Client: How does a nanobody grip a site made mostly of beta strands, where greasy side chains lie among polar groups that need hydrogen-bond partners? The target is a cation transporter from Halomonadaceae, possibly just one domain of it.

Target sequence: MSMINTIQAHVIGASRYEVEGIKGAKLIIMNEADPTNDNLFGFQTSTMSAPYEMVDRIRELNPRLPGNLELDVEIRASQGKVTMHAIAVREASVSGRSRQADAKPDAASGKTS

Starting nanobody: QVQLVESGGGLVQAGGSLRLSCAASGSIFINAVFGWYRQAPGKQRELVAAIASNGNTLYADSVKGRFTLSRDNAKNTVYLQMNSLKPEDTAVYYCNVALFWEYWGQGTQVTVSS

This is the structural model for those sequences.
């Protein structure tokens, strides 16, 4: 069973493979290190599976990498685990659909100087 | 640092209802997936329900039609409404939040008496 969501991710790059006719790709994503792990500092990387053609789509998009991209992801639930598979990529939006916008930065006027 | 606090568990008779809550403290990325899992003694932990930031949900077949998961993004809280409870639903229920790494709550006991 699965569902679709849209996220923003800081993508370092992508690679693809073909082994004995089986094709696929991986996105390489940078995250801040897990703050609850005392053995880590700074950033760490994750990989997210993607279709083989994702490398072509990123090449056509020609984004500045490393950088934020908007991804459609399939969230798969199987045998008590949730995993993610990237299915589409776009330039990052200023206010992504899956990110709650700042409600209103503004209002009050902060007249400052 | 992310912390998850479950509440709402307890003892209830078969056919009854409970509402579990999971409140997340700290900065949770809005794109994270919240989930409820359960583990009965001697059994493997299993997914009960999950909800994505856009409101899409998944349910285990054993709870479809009886359990409803909802999300309040402003409060960083998810709610699991459990109706028509059965003794087989007896377990420790854990809240989980995942994006690229995951966080687990301490668990809350749900006991359904016959």
């Amino acid at each position: 069973m699965s569902m679709i969501n849209t996220i923003q991710a800081h993508v370092i790059g992508a690679s693809r493979y073909e082994v004995e006719g089986i094709k696929g790709a991986k996105l390489i994503i940078m995250n801040e290190a897990d703050p609850t792990n005392d053995n880590l500092f700074g950033f760490q990387t994750s990989t997210m599976s993607a279709p083989y053609e994702m490398v072509d789509r990123i090449r056509e998009l020609n984004p500045r990498l490393p950088g934020n991209l908007e991804l459609d992801v399939e969230i798969r639930a199987s045998q008590g685990k949730v995993t993610m598979h990237a299915i589409a990529v776009r330039e990052a939006s200023v206010s992504g659909r899956s990110r709650q916008a700042d409600a209103k930065p503004d209002a009050a006027s902060g007249k400052t100087s | 640092q992310v912390q998850l606090v479950e509440s709402g568990g307890g003892l209830v008779q078969a056919g009854g209802s409970l509402r579990l809550s999971c409140a997340a403290s700290g900065s949770i990325f809005i794109n994270a997936v919240f989930g409820w899992y359960r583990q009965a003694p001697g059994k493997q932990r299993e997914l009960v329900a999950a909800i994505a930031s856009n409101g899409n949900t998944l349910y285990a077949d054993s709870v479809k039609g009886r359990f409803t998961l909802s999300r309040d993004n402003a409060k960083n809280t998810v709610y699991l409404q459990m109706n028509s409870l059965k003794p087989e639903d007896t377990a420790v229920y854990y809240c989980n939040v995942a994006l690229f790494w995951e966080y687990w709550g301490q668990g809350t006991q749900v006991t359904v008496s016959s």

Consultant: The starting design lays CDR2 along the target's first strand and spreads CDR3 over neighboring strands and a loop. All structures and outcomes here are computed, not measured. Numbering is sequential along each chain, with no antibody scheme. Substitutions are always in the binder, and each design is compared with the reference, the best so far.

Client: Is A52N likely to strengthen binding?

Consultant: No, it probably weakens it greatly. A52 in CDR2 rests against target M3 and N5, and with asparagine the complex has no reliable placement. The spot may be too tight for a larger, polar group.

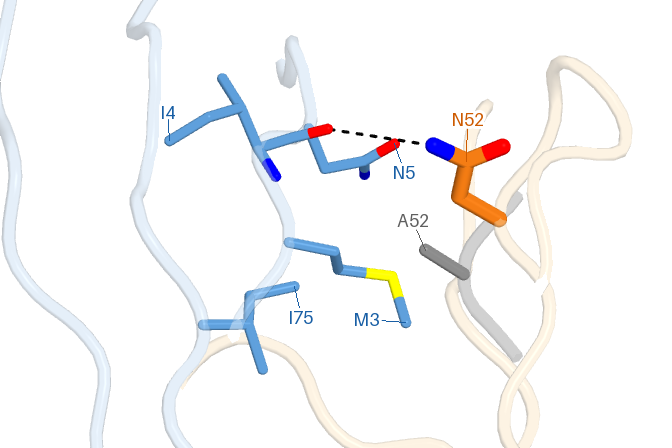
A52N near target M3, I4 and N5, with the old side chain gray, the new one orange and target residues blue. Here and below, any dashes link polar atoms that lie close in one sampled model; some don't hold up in repeat predictions, and the text doesn't count them.

Client: Does N31H+L99R represent an improvement in predicted binding?

Consultant: No, a large predicted regression. Binder N31 in CDR1 touches target I7, and L99 in CDR3 touches target M84. The new pose is uncertain. Arginine beside methionine could bury an unpartnered charge, but histidine may also be responsible.

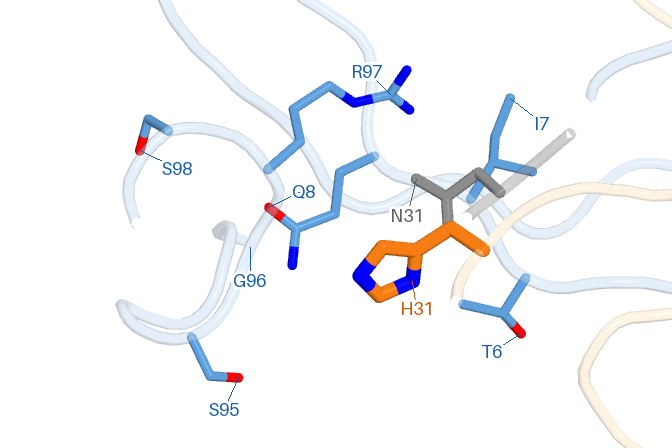
N31H beside target T6, I7 and Q8.

Client: Is S53R predicted to bind less well than the reference?

Consultant: Yes, much weaker binding is predicted. S53 in CDR2 hydrogen-bonds to target N5, and the variant finds no convincing pose. Arginine also donates hydrogen bonds, but is probably too long to replace serine at such close range.

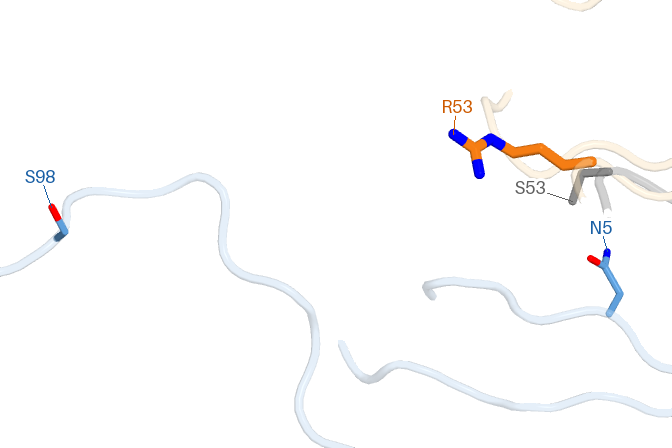
S53R with target N5 and S98.

Client: In what direction, if any, would L58I+A98K move predicted binding?

Consultant: Upward, by prediction, and this becomes the reference. In CDR2, L58 lies on target M1, S2 and M3, while isoleucine touches M1, M3 and A77. In CDR3, A98 has no consistent contact, whereas lysine reaches target V82, lying against it and hydrogen-bonding to its backbone. A long carbon chain with a polar tip suits both jobs, though either substitution could supply the gain.

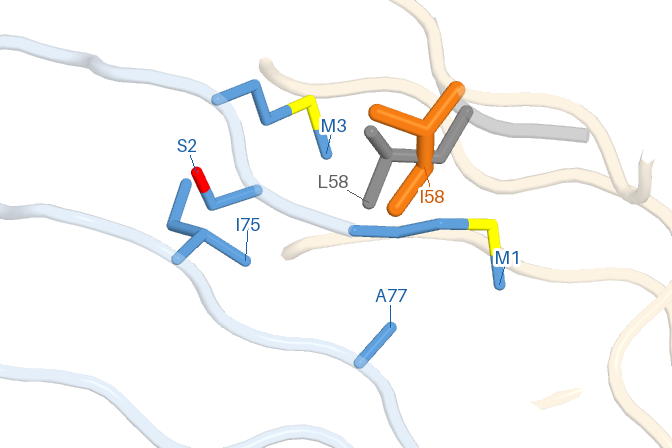
L58I among target M1, S2, M3 and A77.

Client: How would W101N change the interaction?

Consultant: It is predicted to strengthen it, so N101 joins I58 and K98 in the reference. W101 in CDR3 covers target N31, A33 and D34 and hydrogen-bonds to the E32 backbone. Asparagine touches only D34, so the contacts don't explain the gain. Perhaps this polar, acidic stretch prefers a small amide to a bulky ring.

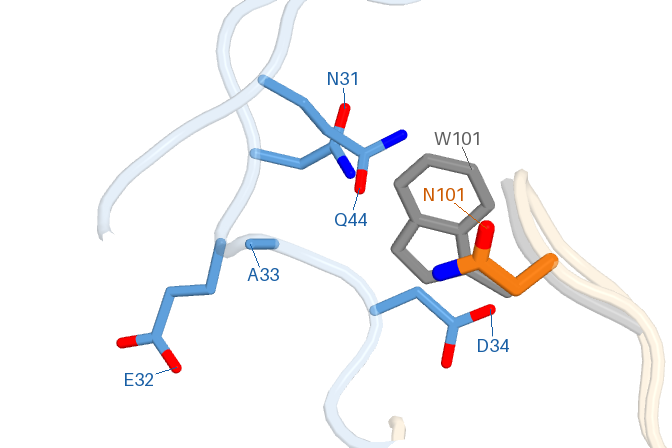
W101N beside target N31, E32, A33 and D34.

Client: Is T57I+I58E likely to strengthen binding?

Consultant: No, it probably weakens it severely. T57 in CDR2 only grazes target M3, while I58 covers M1, S2 and M3. No dependable pose remains. Placing a carboxylate against methionines is a plausible cause, although T57I is not tested alone.

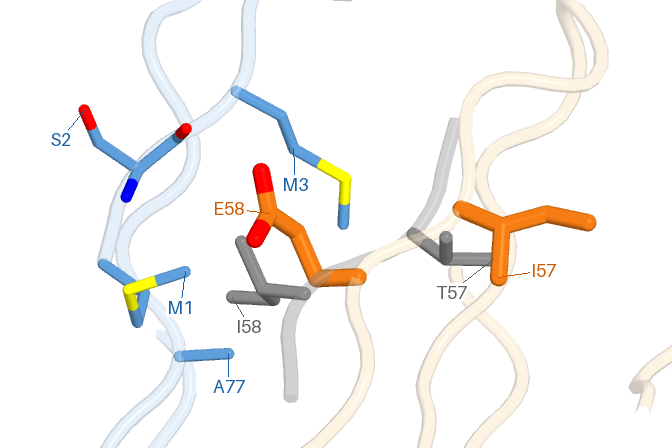
T57I+I58E near target M1, S2 and M3.

Client: Is N31F+I58N an improvement?

Consultant: No, the prediction is a steep regression, with the binder's placement unresolved. Phenylalanine could crowd the place where binder N31 meets target I7, and asparagine removes hydrocarbon from the target's M1 to M3 patch. Either might be enough.

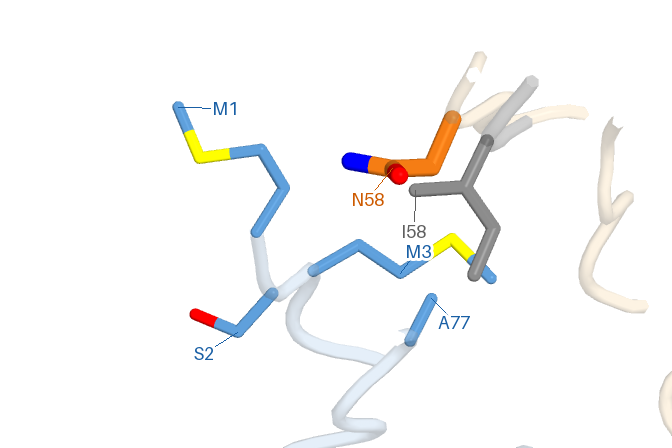
I58N facing target M1, S2, M3 and A77.

Client: Is I58Q+F100H expected to bind less well than the reference?

Consultant: Yes, far weaker binding is expected. F100 in CDR3 sits against target I29, N31, S46 and M48, and I58 against the start of the first strand. Both become more polar, and no trustworthy pose emerges. I infer a loss of hydrophobic contact, without knowing which position matters more.

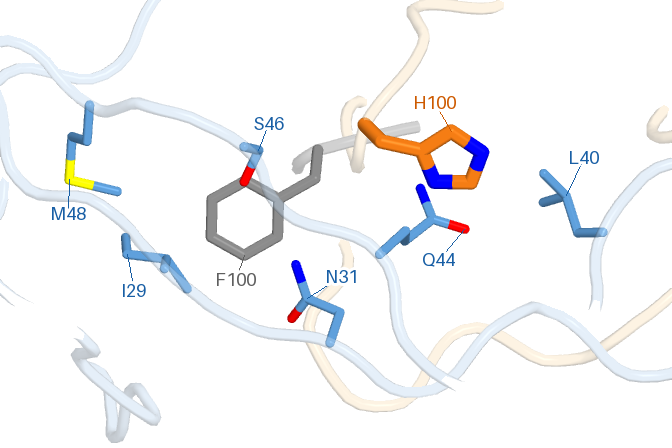
F100H among target I29, N31, S46 and M48.

Client: Which way, if any, would S53G+Y103F move modelled binding?

Consultant: Downward, in the prediction. Each substitution removes a hydroxyl. G53 loses serine's hydrogen bond to target N5 and only brushes that residue, though the binder's N54 backbone gains a bond to it. Y103 in CDR3 touches and hydrogen-bonds to target D34, whereas phenylalanine makes no lasting contact. Both hydroxyls look useful, but their effects can't be separated.

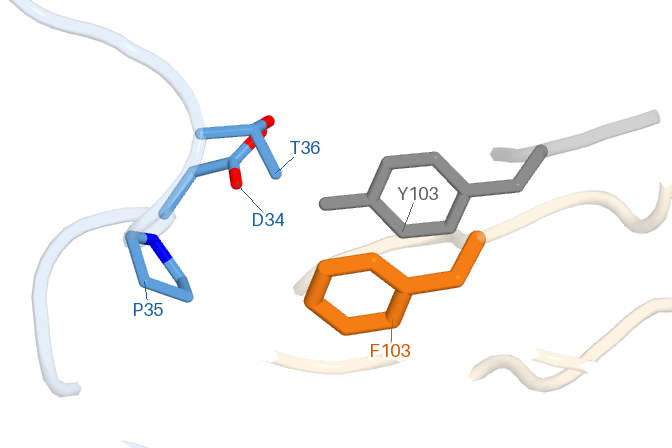
Y103F beside target D34, P35 and T36.

Client: How would A52N+E102D change the interaction?

Consultant: It is expected to weaken it greatly. Neither acid at CDR3 position 102 holds a steady contact. N52 keeps alanine's contacts with target M3 and N5 and adds a hydrogen bond to the I4 backbone, while the binder's N31 backbone gains one to N5. But binder N54 loses its bonds to I4 and N5 and its packing on N5. Asparagine at 52 seems to displace its neighbor, which fits its poor showing alone.

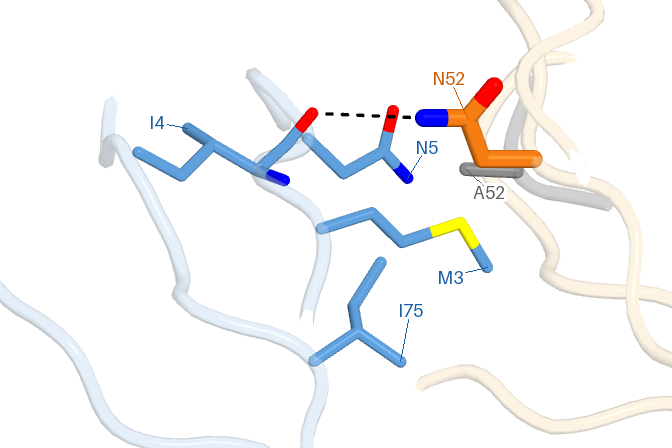
A52N against target M3, I4 and N5.

Client: Is I58V+L99Y likely to strengthen binding?

Consultant: Yes, likely by a large margin, and both substitutions enter the reference. Valine keeps isoleucine's contacts with target M1, S2 and M3. Tyrosine retains leucine's contact with M84 and also reaches I7. Elsewhere, binder V2 gains target P35, binder V33 trades M84 for V82, and binder F100 loses target N31. A broad ring spanning hydrophobic residues is an attractive explanation, but valine may contribute too.

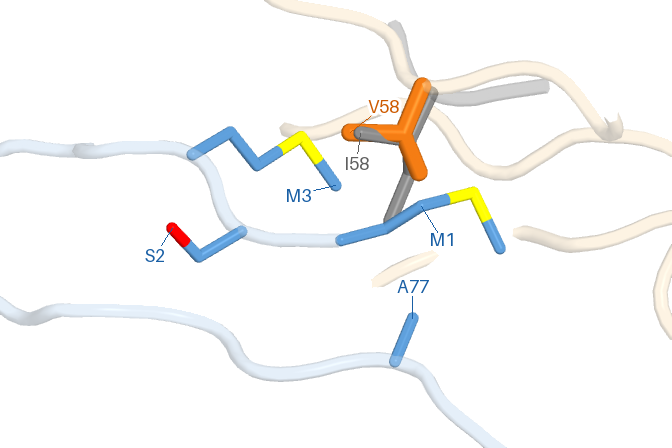
I58V against target M1, S2, M3 and A77.

Client: Does T57Q+F100W improve predicted binding?

Consultant: No, it is a major predicted regression. Q57, like threonine, scarcely reaches target M3. W100 keeps target I29, S46 and M48 and exchanges T47 for N31. Meanwhile, binder V2 loses target P35, and binder Y103 no longer packs against D34 and T36. The larger ring may lever the binder away from that loop, though Q57 isn't ruled out.

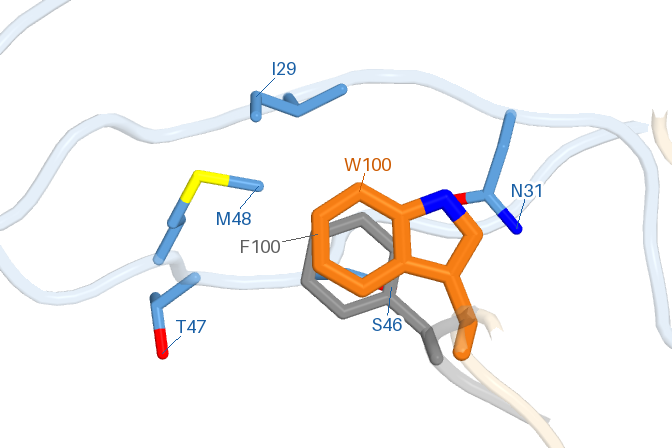
F100W among target I29, N31, S46, T47 and M48.

Client: Is weaker binding predicted for N56Q+Y99L?

Consultant: Yes, considerably weaker binding is predicted. Q56 in CDR2 preserves asparagine's contact with target M3 and its bond to the I4 backbone. L99 touches I7 but gives up M84. Binder L47 and F100 gain contacts, while binder N31 loses a hydrogen bond to the target's Q8 backbone, and binder V2 and V33 lose P35 and V82 respectively. This fits a preference for tyrosine at 99, without isolating it.

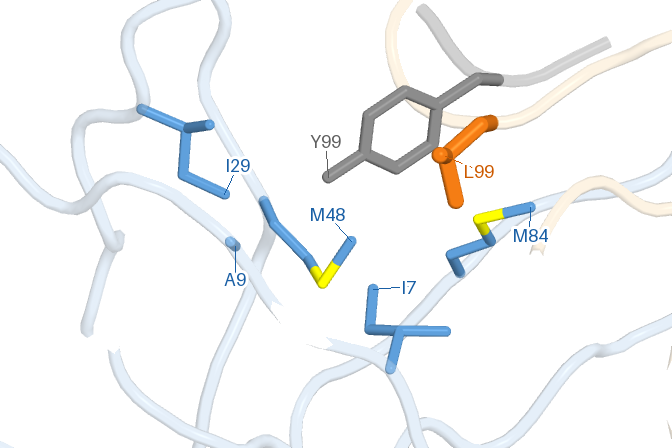
Y99L near target I7 and M84.

Client: In what direction, if any, would A52Q+Y59F move computed binding?

Consultant: Sharply downward, as modelled. Q52 leaves target M3 and touches N5, E74 and I75. In CDR2, F59 loses tyrosine's glancing contact with target M1. The binder shifts, bringing its framework L47 onto target G80 and K81 while losing its hold on P35, Q8 and V82. As with asparagine, I suspect too much bulk at 52, though Y59F may play a part.

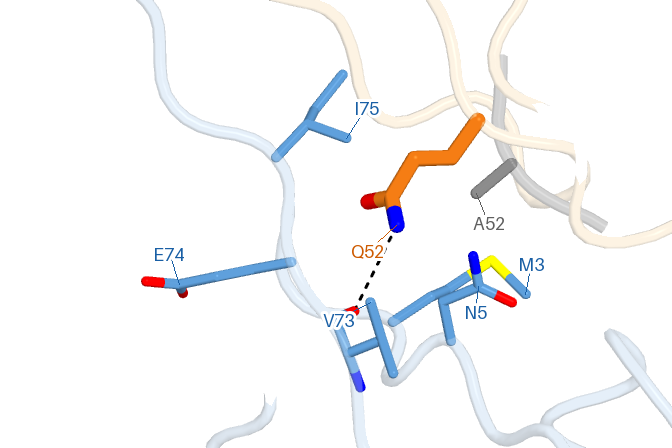
A52Q with target M3, N5, E74 and I75.

Client: How would Y59W+Y99E change the interaction?

Consultant: It is predicted to weaken it substantially. W59 remains marginal to target M1. E99 loses target I7 and hardly meets M84. The pose moves, costing binder V2 its contact with target P35, N101 its contact with D34, and Y103 its bond to D34. A carboxylate seems ill suited to the hydrophobic surface under 99, although tryptophan could share the blame.

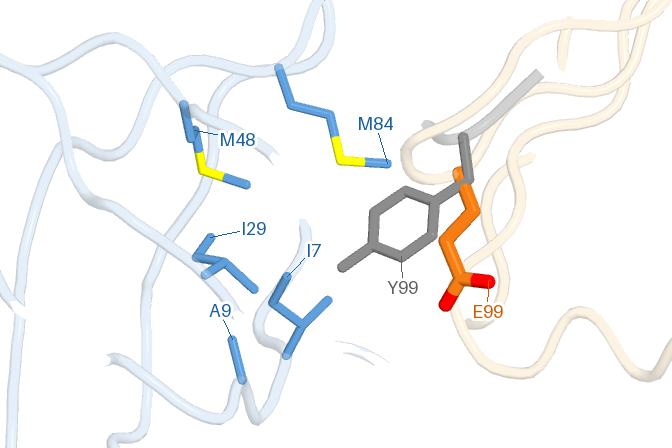
Y99E near target I7 and M84.

Client: Is N54Y likely to strengthen binding?

Consultant: No, it probably weakens it drastically. N54 in CDR2 lies against target N5 and hydrogen-bonds to both N5 and the I4 backbone. With tyrosine, the binder has no well-defined position. A compact amide can donate and accept bonds at close range, which a large phenol probably cannot reproduce here.

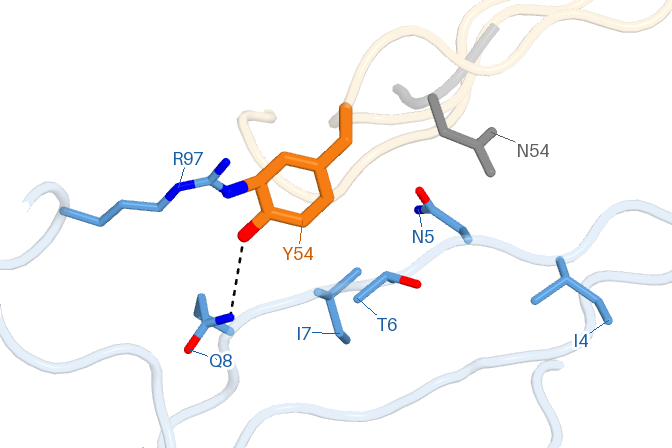
N54Y along target I4, N5, T6 and I7.

Client: Which design is best overall?

Consultant: The one carrying L58V+A98K+L99Y+W101N relative to the start. It is predicted to bind far better than the starting nanobody, with a confidently modelled interface.

Final nanobody: QVQLVESGGGLVQAGGSLRLSCAASGSIFINAVFGWYRQAPGKQRELVAAIASNGNTVYADSVKGRFTLSRDNAKNTVYLQMNSLKPEDTAVYYCNVKYFNEYWGQGTQVTVSS

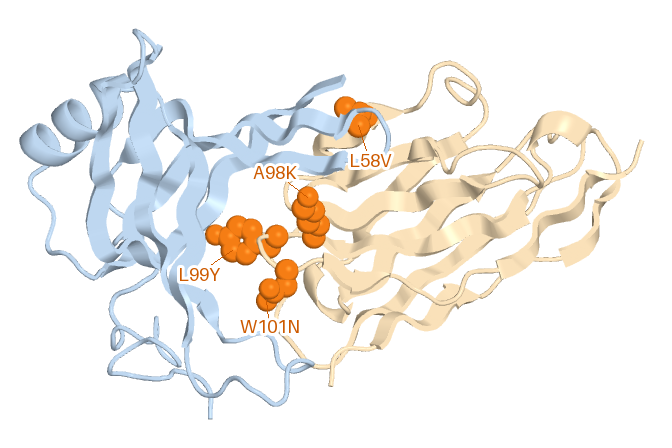
The final complex, with the target pale blue, the binder pale orange and side chains that differ from the start as orange spheres.

Client: What does this target want from a binder?

Consultant: Along the target's first strand, the predictions favor small, closely fitted binder residues: alanine at 52, with S53, N54 and N56 hydrogen-bonding to target I4 or N5. Binder N31 meets target I7 and the Q8 backbone, and position 58 suits a branched hydrophobic side chain against the methionines.

In CDR3, they favor lysine at 98 reaching target V82, tyrosine at 99 spanning I7 and M84, and phenylalanine at 100 against I29 and M48. Near target D34, they favor a small amide at 101 and the tyrosine hydroxyl at 103.

They disfavor added bulk at 52, 53 and 54. With less certainty, since these substitutions come in pairs, they also argue against polar or charged groups at 58, charge at 99, rings at 31, and histidine or tryptophan at 100.